# Reshaping an antibody against an Acidobacteriota metalloprotease

Our target is a metalloprotease from an Acidobacteriota bacterium, possibly a single domain of it: MHIAFQRTGGFAGMRTGCEINTENLSPEEATQVAAWVDAANFFSLPEVSRSGGADQFQYKISIEKDGRKHTVETDERATPASLSPLVKWLMAAARRSASG

We start from this antibody Fv, with heavy (HC) and light (LC) chains each numbered sequentially: VH: QVQLQESGPGLVKPSETLSLTCSVSGASLGPAFYIWIRQPAGKGLEWIGRFDLKGFADYNPSLRSRVTMSVDTSKNQFSLKLTSVTAADTAVYYCARQKYDEDTETFDSYWGQGTLVTVSS VL: DIQMTQSPATLSASVGDRVSITCRASQSIGSNLAWYQQKPGKAPKLLIYKASTLQSGVPSRFSGSGSGSEFTLTISSLQPDDFAIYYCQQLLGFTSTFGQGTKVEIK

Structure prediction before any mutation:
């Protein structure tokens, strides 16, 4: 399973992000990420969900699994609660890449 | 001083692919957004998309299915492809480089001079 | 998608006039707005960014104000060089949108 994650905010759309291949994760992490994707029902989520707030970070998550690809764009307030654990984990991964 | 220059065919046949290249001089391609904008004759500016050096792109939703952007750092160039063109895609095409520096609170905004692309039989 | 609506579409004015152009966003964009000037046959030139910050080299007669969803570009004393088309641009999030433009022309 391949995950591309982007967060944008600040003037002119400054960007933080990462790309994850679950094959490169520990078995424990790969299992947890797969569970979060399933719990969110990710492939059935709307492609765009926005609360309309200007001062929120915007997220873009693309997941490719078994030949299926789906992209969700959301903001902090509009993010489904079931998706929040995955977003938090992806943010931590993105911060590690930015520190790198 | 940073300068941008668009290049490519001025005439493209309907249903074909429009391909443009932006050459950057005066600095290497660095951390910034590399952008395409177009303007039909007598009309406003339309943002096409942006690309960064990490390979991430964002496209105008109305054009997303037909647009691809890319970069060639060895040639100091970035490119636009727009597939399945029609007369509605006739416009002046601009490339741009934009960067906001949070530390100095400065915004760099460099534009090319524009190149006319006509879609006609 | 965030739509930007400029008004007026055309503004007729004389040298020395104070003129104002309004840009309205379909949702709040904070201060994520830029203003551009475009003369015939030329690329747009950045005037103002972050709603109110004057770009280096731009005359001080240009000023920007507003935040949230309504923004104003003001030219305090119009000069012959200022007859042009003006665009606002929202810079919030992943994608961007321009206003439709305001033409400032000689009365």

Every structure and every shift in binding here comes from computation, and none has been checked by experiment.

## 1. HC D58Y

We begin in CDR-H2 with HC D58Y, which is predicted to bind about as well as the start. The aspartate forms salt bridges with target R15 and K60, which a neutral tyrosine cannot do. The mutant has no reliable placement, so we cannot say what might compensate. The starting antibody remains our working design.

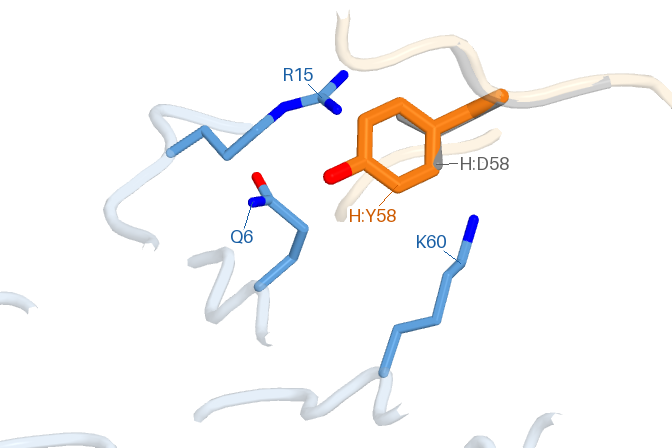
HC D58Y is overlaid on the earlier pose, with the old side chain gray, the new one orange, and target Q6, R15 and K60 blue. These views use one predicted model apiece and draw its polar contacts as dashes; the discussion ignores those that don't recur across predictions.

## 2. LC L91Y and F94L

Now take two swaps in CDR-L3, LC L91Y and F94L. The calculation disfavors the pair, and we drop it. Beforehand, LC L91 rests against target F11, while LC F94 lies across target Q6 to T8 and Q58 to K60. One side chain grows and the other shrinks, but the resulting pose is uncertain, and we cannot blame either alone.

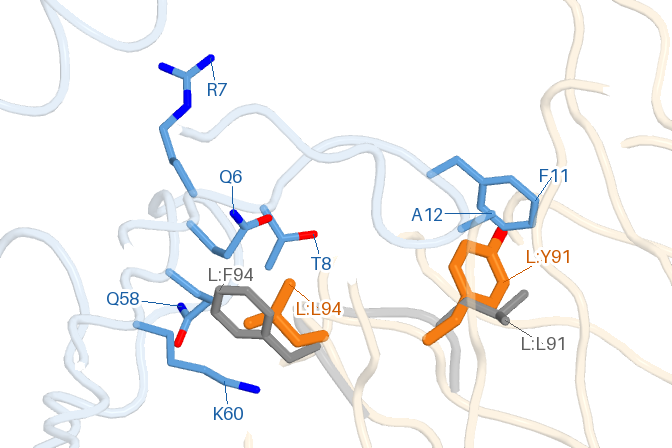
LC L91Y and F94L are overlaid on the earlier pose, near target residues including T8, F11 and K60.

## 3. HC R50G

HC R50G removes a CDR-H2 side chain, and predicted binding hardly moves. The arginine sits close to target R15, positive against positive, whereas glycine makes no lasting contact. The antibody shifts, bringing HC F56 against target T16 and G17 but breaking the salt bridge from HC D52 to target R15. Gains and losses may cancel. We keep the arginine.

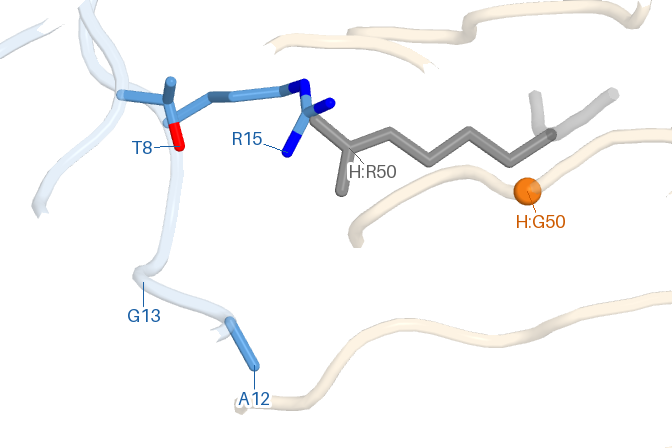
HC R50G is shown with target T8, A12, G13 and R15.

## 4. LC K50I

In CDR-L2, LC K50I gives a mutant expected to be neither stronger nor weaker. Both side chains touch target F11, suggesting that lysine's hydrocarbon stem already does what isoleucine can do. A new hydrogen bond from LC N32 to the target F11 backbone brings no evident benefit, and lysine stays.

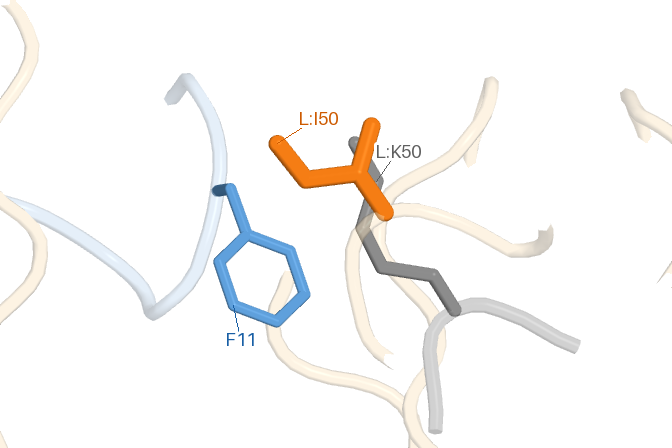
LC K50I is shown beside target F11.

## 5. HC F33N

Next comes HC F33N, in CDR-H1. This mutant is predicted to bind better. Where phenylalanine leans on target G13, asparagine hydrogen-bonds to the backbone of target A12. The pose shifts, and LC L91 gains a backbone-to-backbone hydrogen bond with that same alanine, while contacts with target Q6 and the salt bridge to target K60 fall away.

Why might this help? Glycine and alanine leave this target loop's backbone accessible, so a smaller, polar partner plausibly suits it. HC N33 enters the working design.

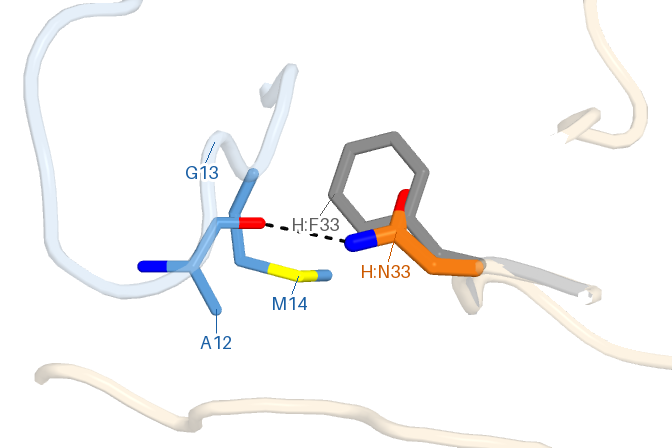
HC F33N is shown with target A12, G13 and M14, with the old binder overlaid on the new pose.

## 6. LC L91F

Back in CDR-L3, LC L91F makes the antibody less likely to bind, by the model. Both residues touch target F11 and A12, but the backbone bond to A12 disappears, as does the contact between LC N32 and target F11. The ring may be too bulky here, despite new contacts elsewhere. We keep leucine.

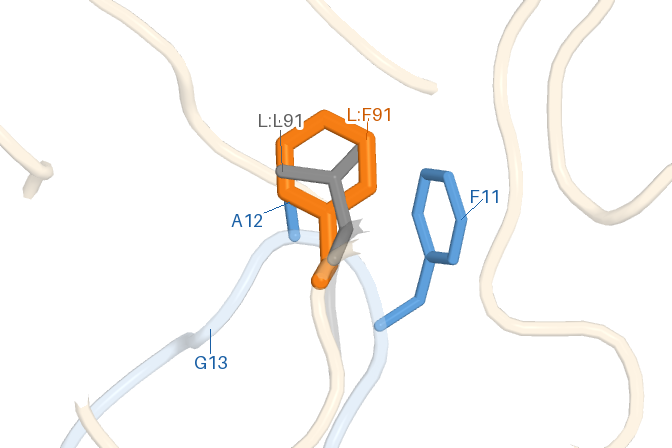
LC L91F appears beside target F11, A12 and G13, with the old binder overlaid on the new pose.

## 7. HC N33H

What about HC N33H? The calculation rates it level with the working design, so asparagine stays. In a shifted pose, histidine touches target M14, and the hydrogen bonds from HC 33 and LC L91 to target A12 are both lost. So those particular bonds seem replaceable. What asparagine and histidine share is polarity and a smaller size than phenylalanine, and that may matter more.

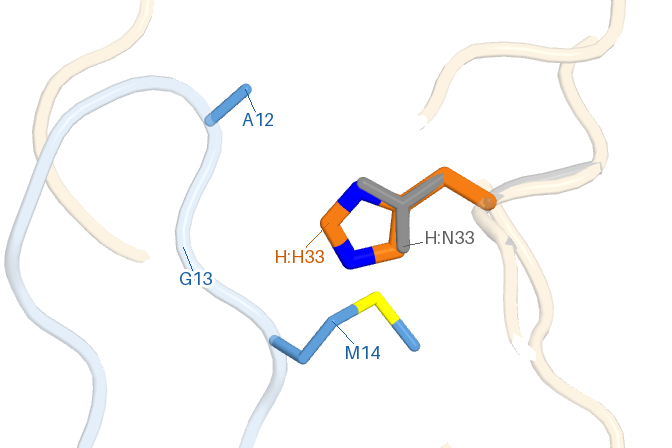
HC N33H appears with target A12, G13 and M14, with the old binder overlaid on the new pose.

## 8. LC N32V

With LC N32V, in CDR-L1, we get a mutant expected to be a weaker binder. Valine meets target F11 just as asparagine does, but LC L91 loses its backbone bond to target A12. We have just seen that loss tolerated, so it is an incomplete explanation. Perhaps a branched, nonpolar residue fits poorly beside the loop. Asparagine remains.

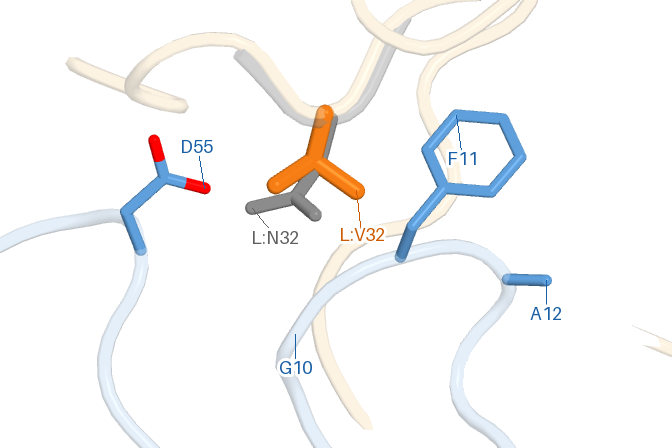
LC N32V is shown with target G10, F11, A12 and D55, with the old binder overlaid on the new pose.

## 9. LC F94W

LC F94W enlarges a CDR-L3 ring and leaves predicted binding about where it is. Phenylalanine now contacts target T8, G13 and R15, and tryptophan retains T8 and R15. Extra aromatic surface apparently buys nothing, so the working design stands.

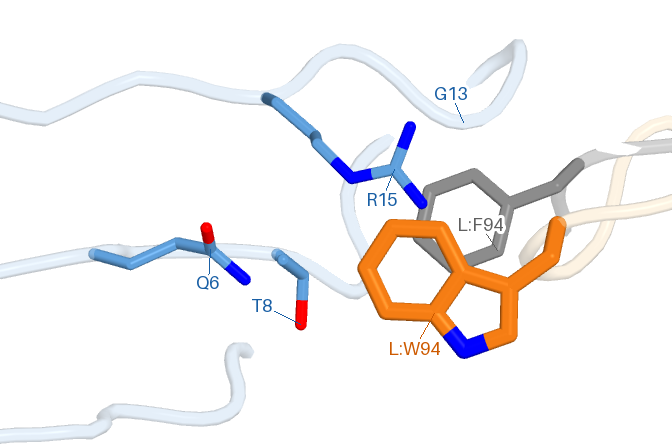
LC F94W is shown among target Q6, T8, G13 and R15.

## 10. HC K54R and F107N

Here HC K54R in CDR-H2 comes with HC F107N in CDR-H3. The mutant is predicted to bind worse, and we set it aside. The lysine only grazes target R15 to G17, whereas the phenylalanine presses against target F11 and A12. Losing that hydrophobic contact is the natural suspect, but the swaps are not separated and the mutant's placement is unreliable.

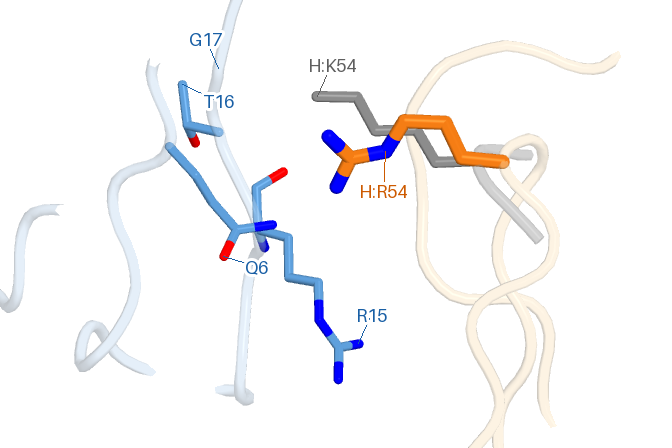
HC K54R is overlaid on the earlier pose, with target Q6, R15, T16 and G17.

## 11. HC R50T and LC N32F

This mutant combines HC R50T with LC N32F, and the calculation disfavors it. Threonine gives up arginine's hydrogen bond to the target G13 backbone and settles against target R15. Phenylalanine reaches target G10 as well as F11. But the pose shifts, and target R15 loses its salt bridge with HC D52 and its contacts with HC F56 and LC F94. Those losses may outweigh the gains. Neither swap is kept.

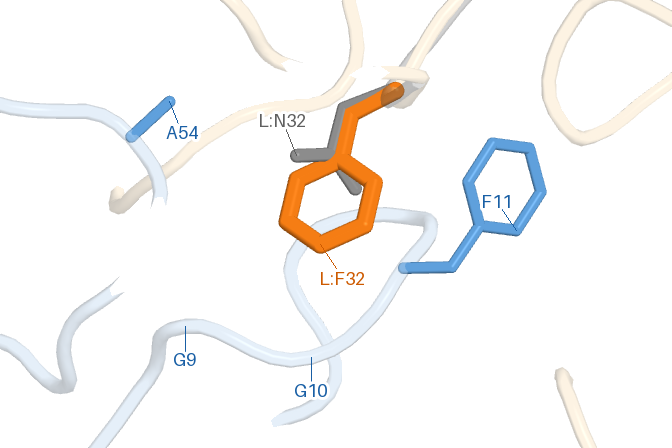
LC N32F appears with target G9, G10, F11 and A54, with the old binder overlaid on the new pose.

## 12. LC S28R and L92A

Now we pair LC S28R in CDR-L1 with LC L92A in CDR-L3. By the model, this mutant is more likely to bind. Neither original residue holds a steady contact. Arginine, long and positive, now reaches target D55 and forms a salt bridge, while the small alanine nestles against target A54. Elsewhere, HC E102 gains a salt bridge with target R95.

Engaging this second target loop plausibly explains the gain, although we cannot divide the credit. Both swaps join the working design.

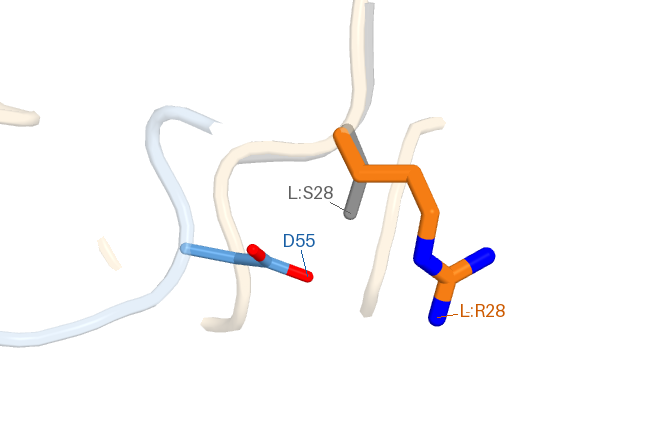
LC S28R is shown beside target D55, with the old binder overlaid on the new pose.

## 13. HC D52Q and LC I29F

Take HC D52Q in CDR-H2 together with LC I29F in CDR-L1. The result is expected to be a weaker binder. Glutamine still touches target R15 and bonds to the target G13 backbone, but it forfeits aspartate's salt bridge. At LC 29, either residue merely brushes target A54 and D55, yet LC R28 loses its salt bridge and LC A92 its contact. Either site could be responsible, and we keep neither swap.

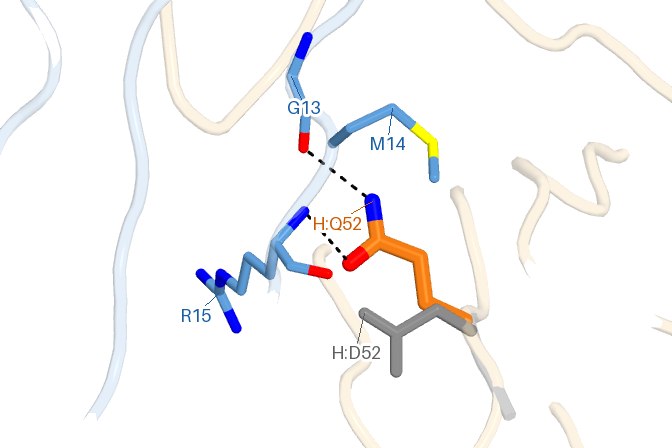
HC D52Q appears with target G13, M14 and R15, with the old binder overlaid on the new pose.

## 14. LC F94E

LC F94E puts an acid in place of the CDR-L3 ring, and the calculation favors it. Phenylalanine lies against target T8 and R15, while glutamate has no persistent partner. Meanwhile, HC N33 gains a hydrogen bond to the target G13 backbone.

The contacts explain this only partly. Removing the ring may let the loop settle, or a negative charge may suit the neighborhood of target R15. We carry the glutamate forward.

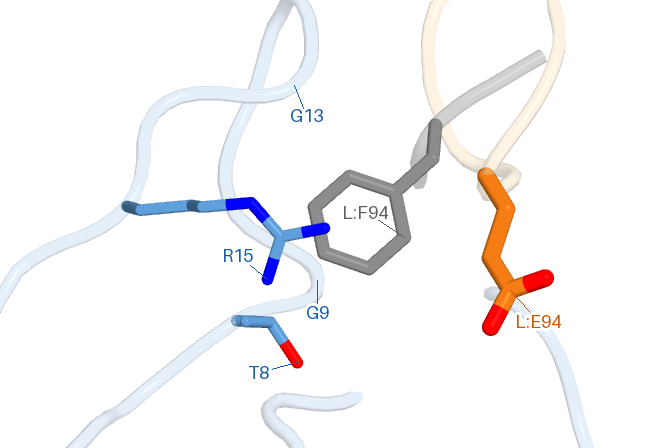
LC F94E is shown with target T8, G9, G13 and R15.

## 15. LC I29K and Y49I

Consider LC I29K in CDR-L1 with the framework swap LC Y49I. This mutant is predicted to bind far worse, and we discard it. Lysine only skims target D55, much like the isoleucine it replaces, and forms no salt bridge. LC I49 still meets target F11, as tyrosine does, while LC A92 loses target A54. These modest changes do not account for so large a drop, though LC I29 may help hold its own loop in shape.

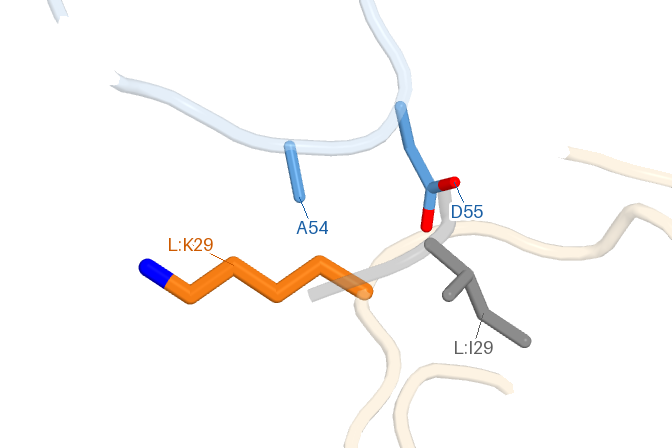
LC I29K is shown beside target A54 and D55.

## What this target wants

Our best design carries HC F33N with LC S28R, L92A and F94E, and is predicted to bind far better than the start, with a confidently modelled interface.

Here is its sequence: VH: QVQLQESGPGLVKPSETLSLTCSVSGASLGPANYIWIRQPAGKGLEWIGRFDLKGFADYNPSLRSRVTMSVDTSKNQFSLKLTSVTAADTAVYYCARQKYDEDTETFDSYWGQGTLVTVSS VL: DIQMTQSPATLSASVGDRVSITCRASQRIGSNLAWYQQKPGKAPKLLIYKASTLQSGVPSRFSGSGSGSEFTLTISSLQPDDFAIYYCQQLAGETSTFGQGTKVEIK

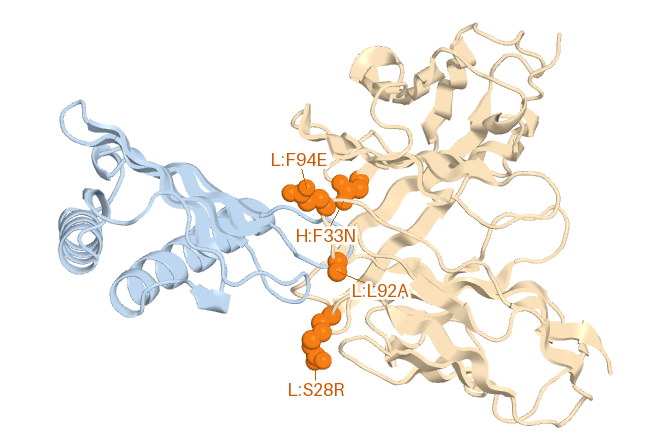
The whole final complex shows the target in pale blue and the binder in pale orange, with side chains that differ from the start as orange spheres.

So what do the predictions favor? At the center, they favor enclosing target F11, using the rings of HC Y100, HC F107 and LC Y49 along with LC N32, K50 and L91. Beside that, they favor a compact polar residue at HC 33, facing the backbone of target A12 and G13.

Around this center, the favored design matches charges. HC D58 pairs with target R15, which also lies against HC F56. HC E102 pairs with target R7 and R95, and HC D103 with R95. LC R28 reaches target D55, while a small LC A92 meets target A54. At LC 94, glutamate is preferred to a ring, even without a steady contact.

The predictions argue against phenylalanine at LC 91 and valine at LC 32. More tentatively, because the evidence comes from paired swaps, they favor leaving HC D52, HC F107, LC I29 and LC Y49 as they are.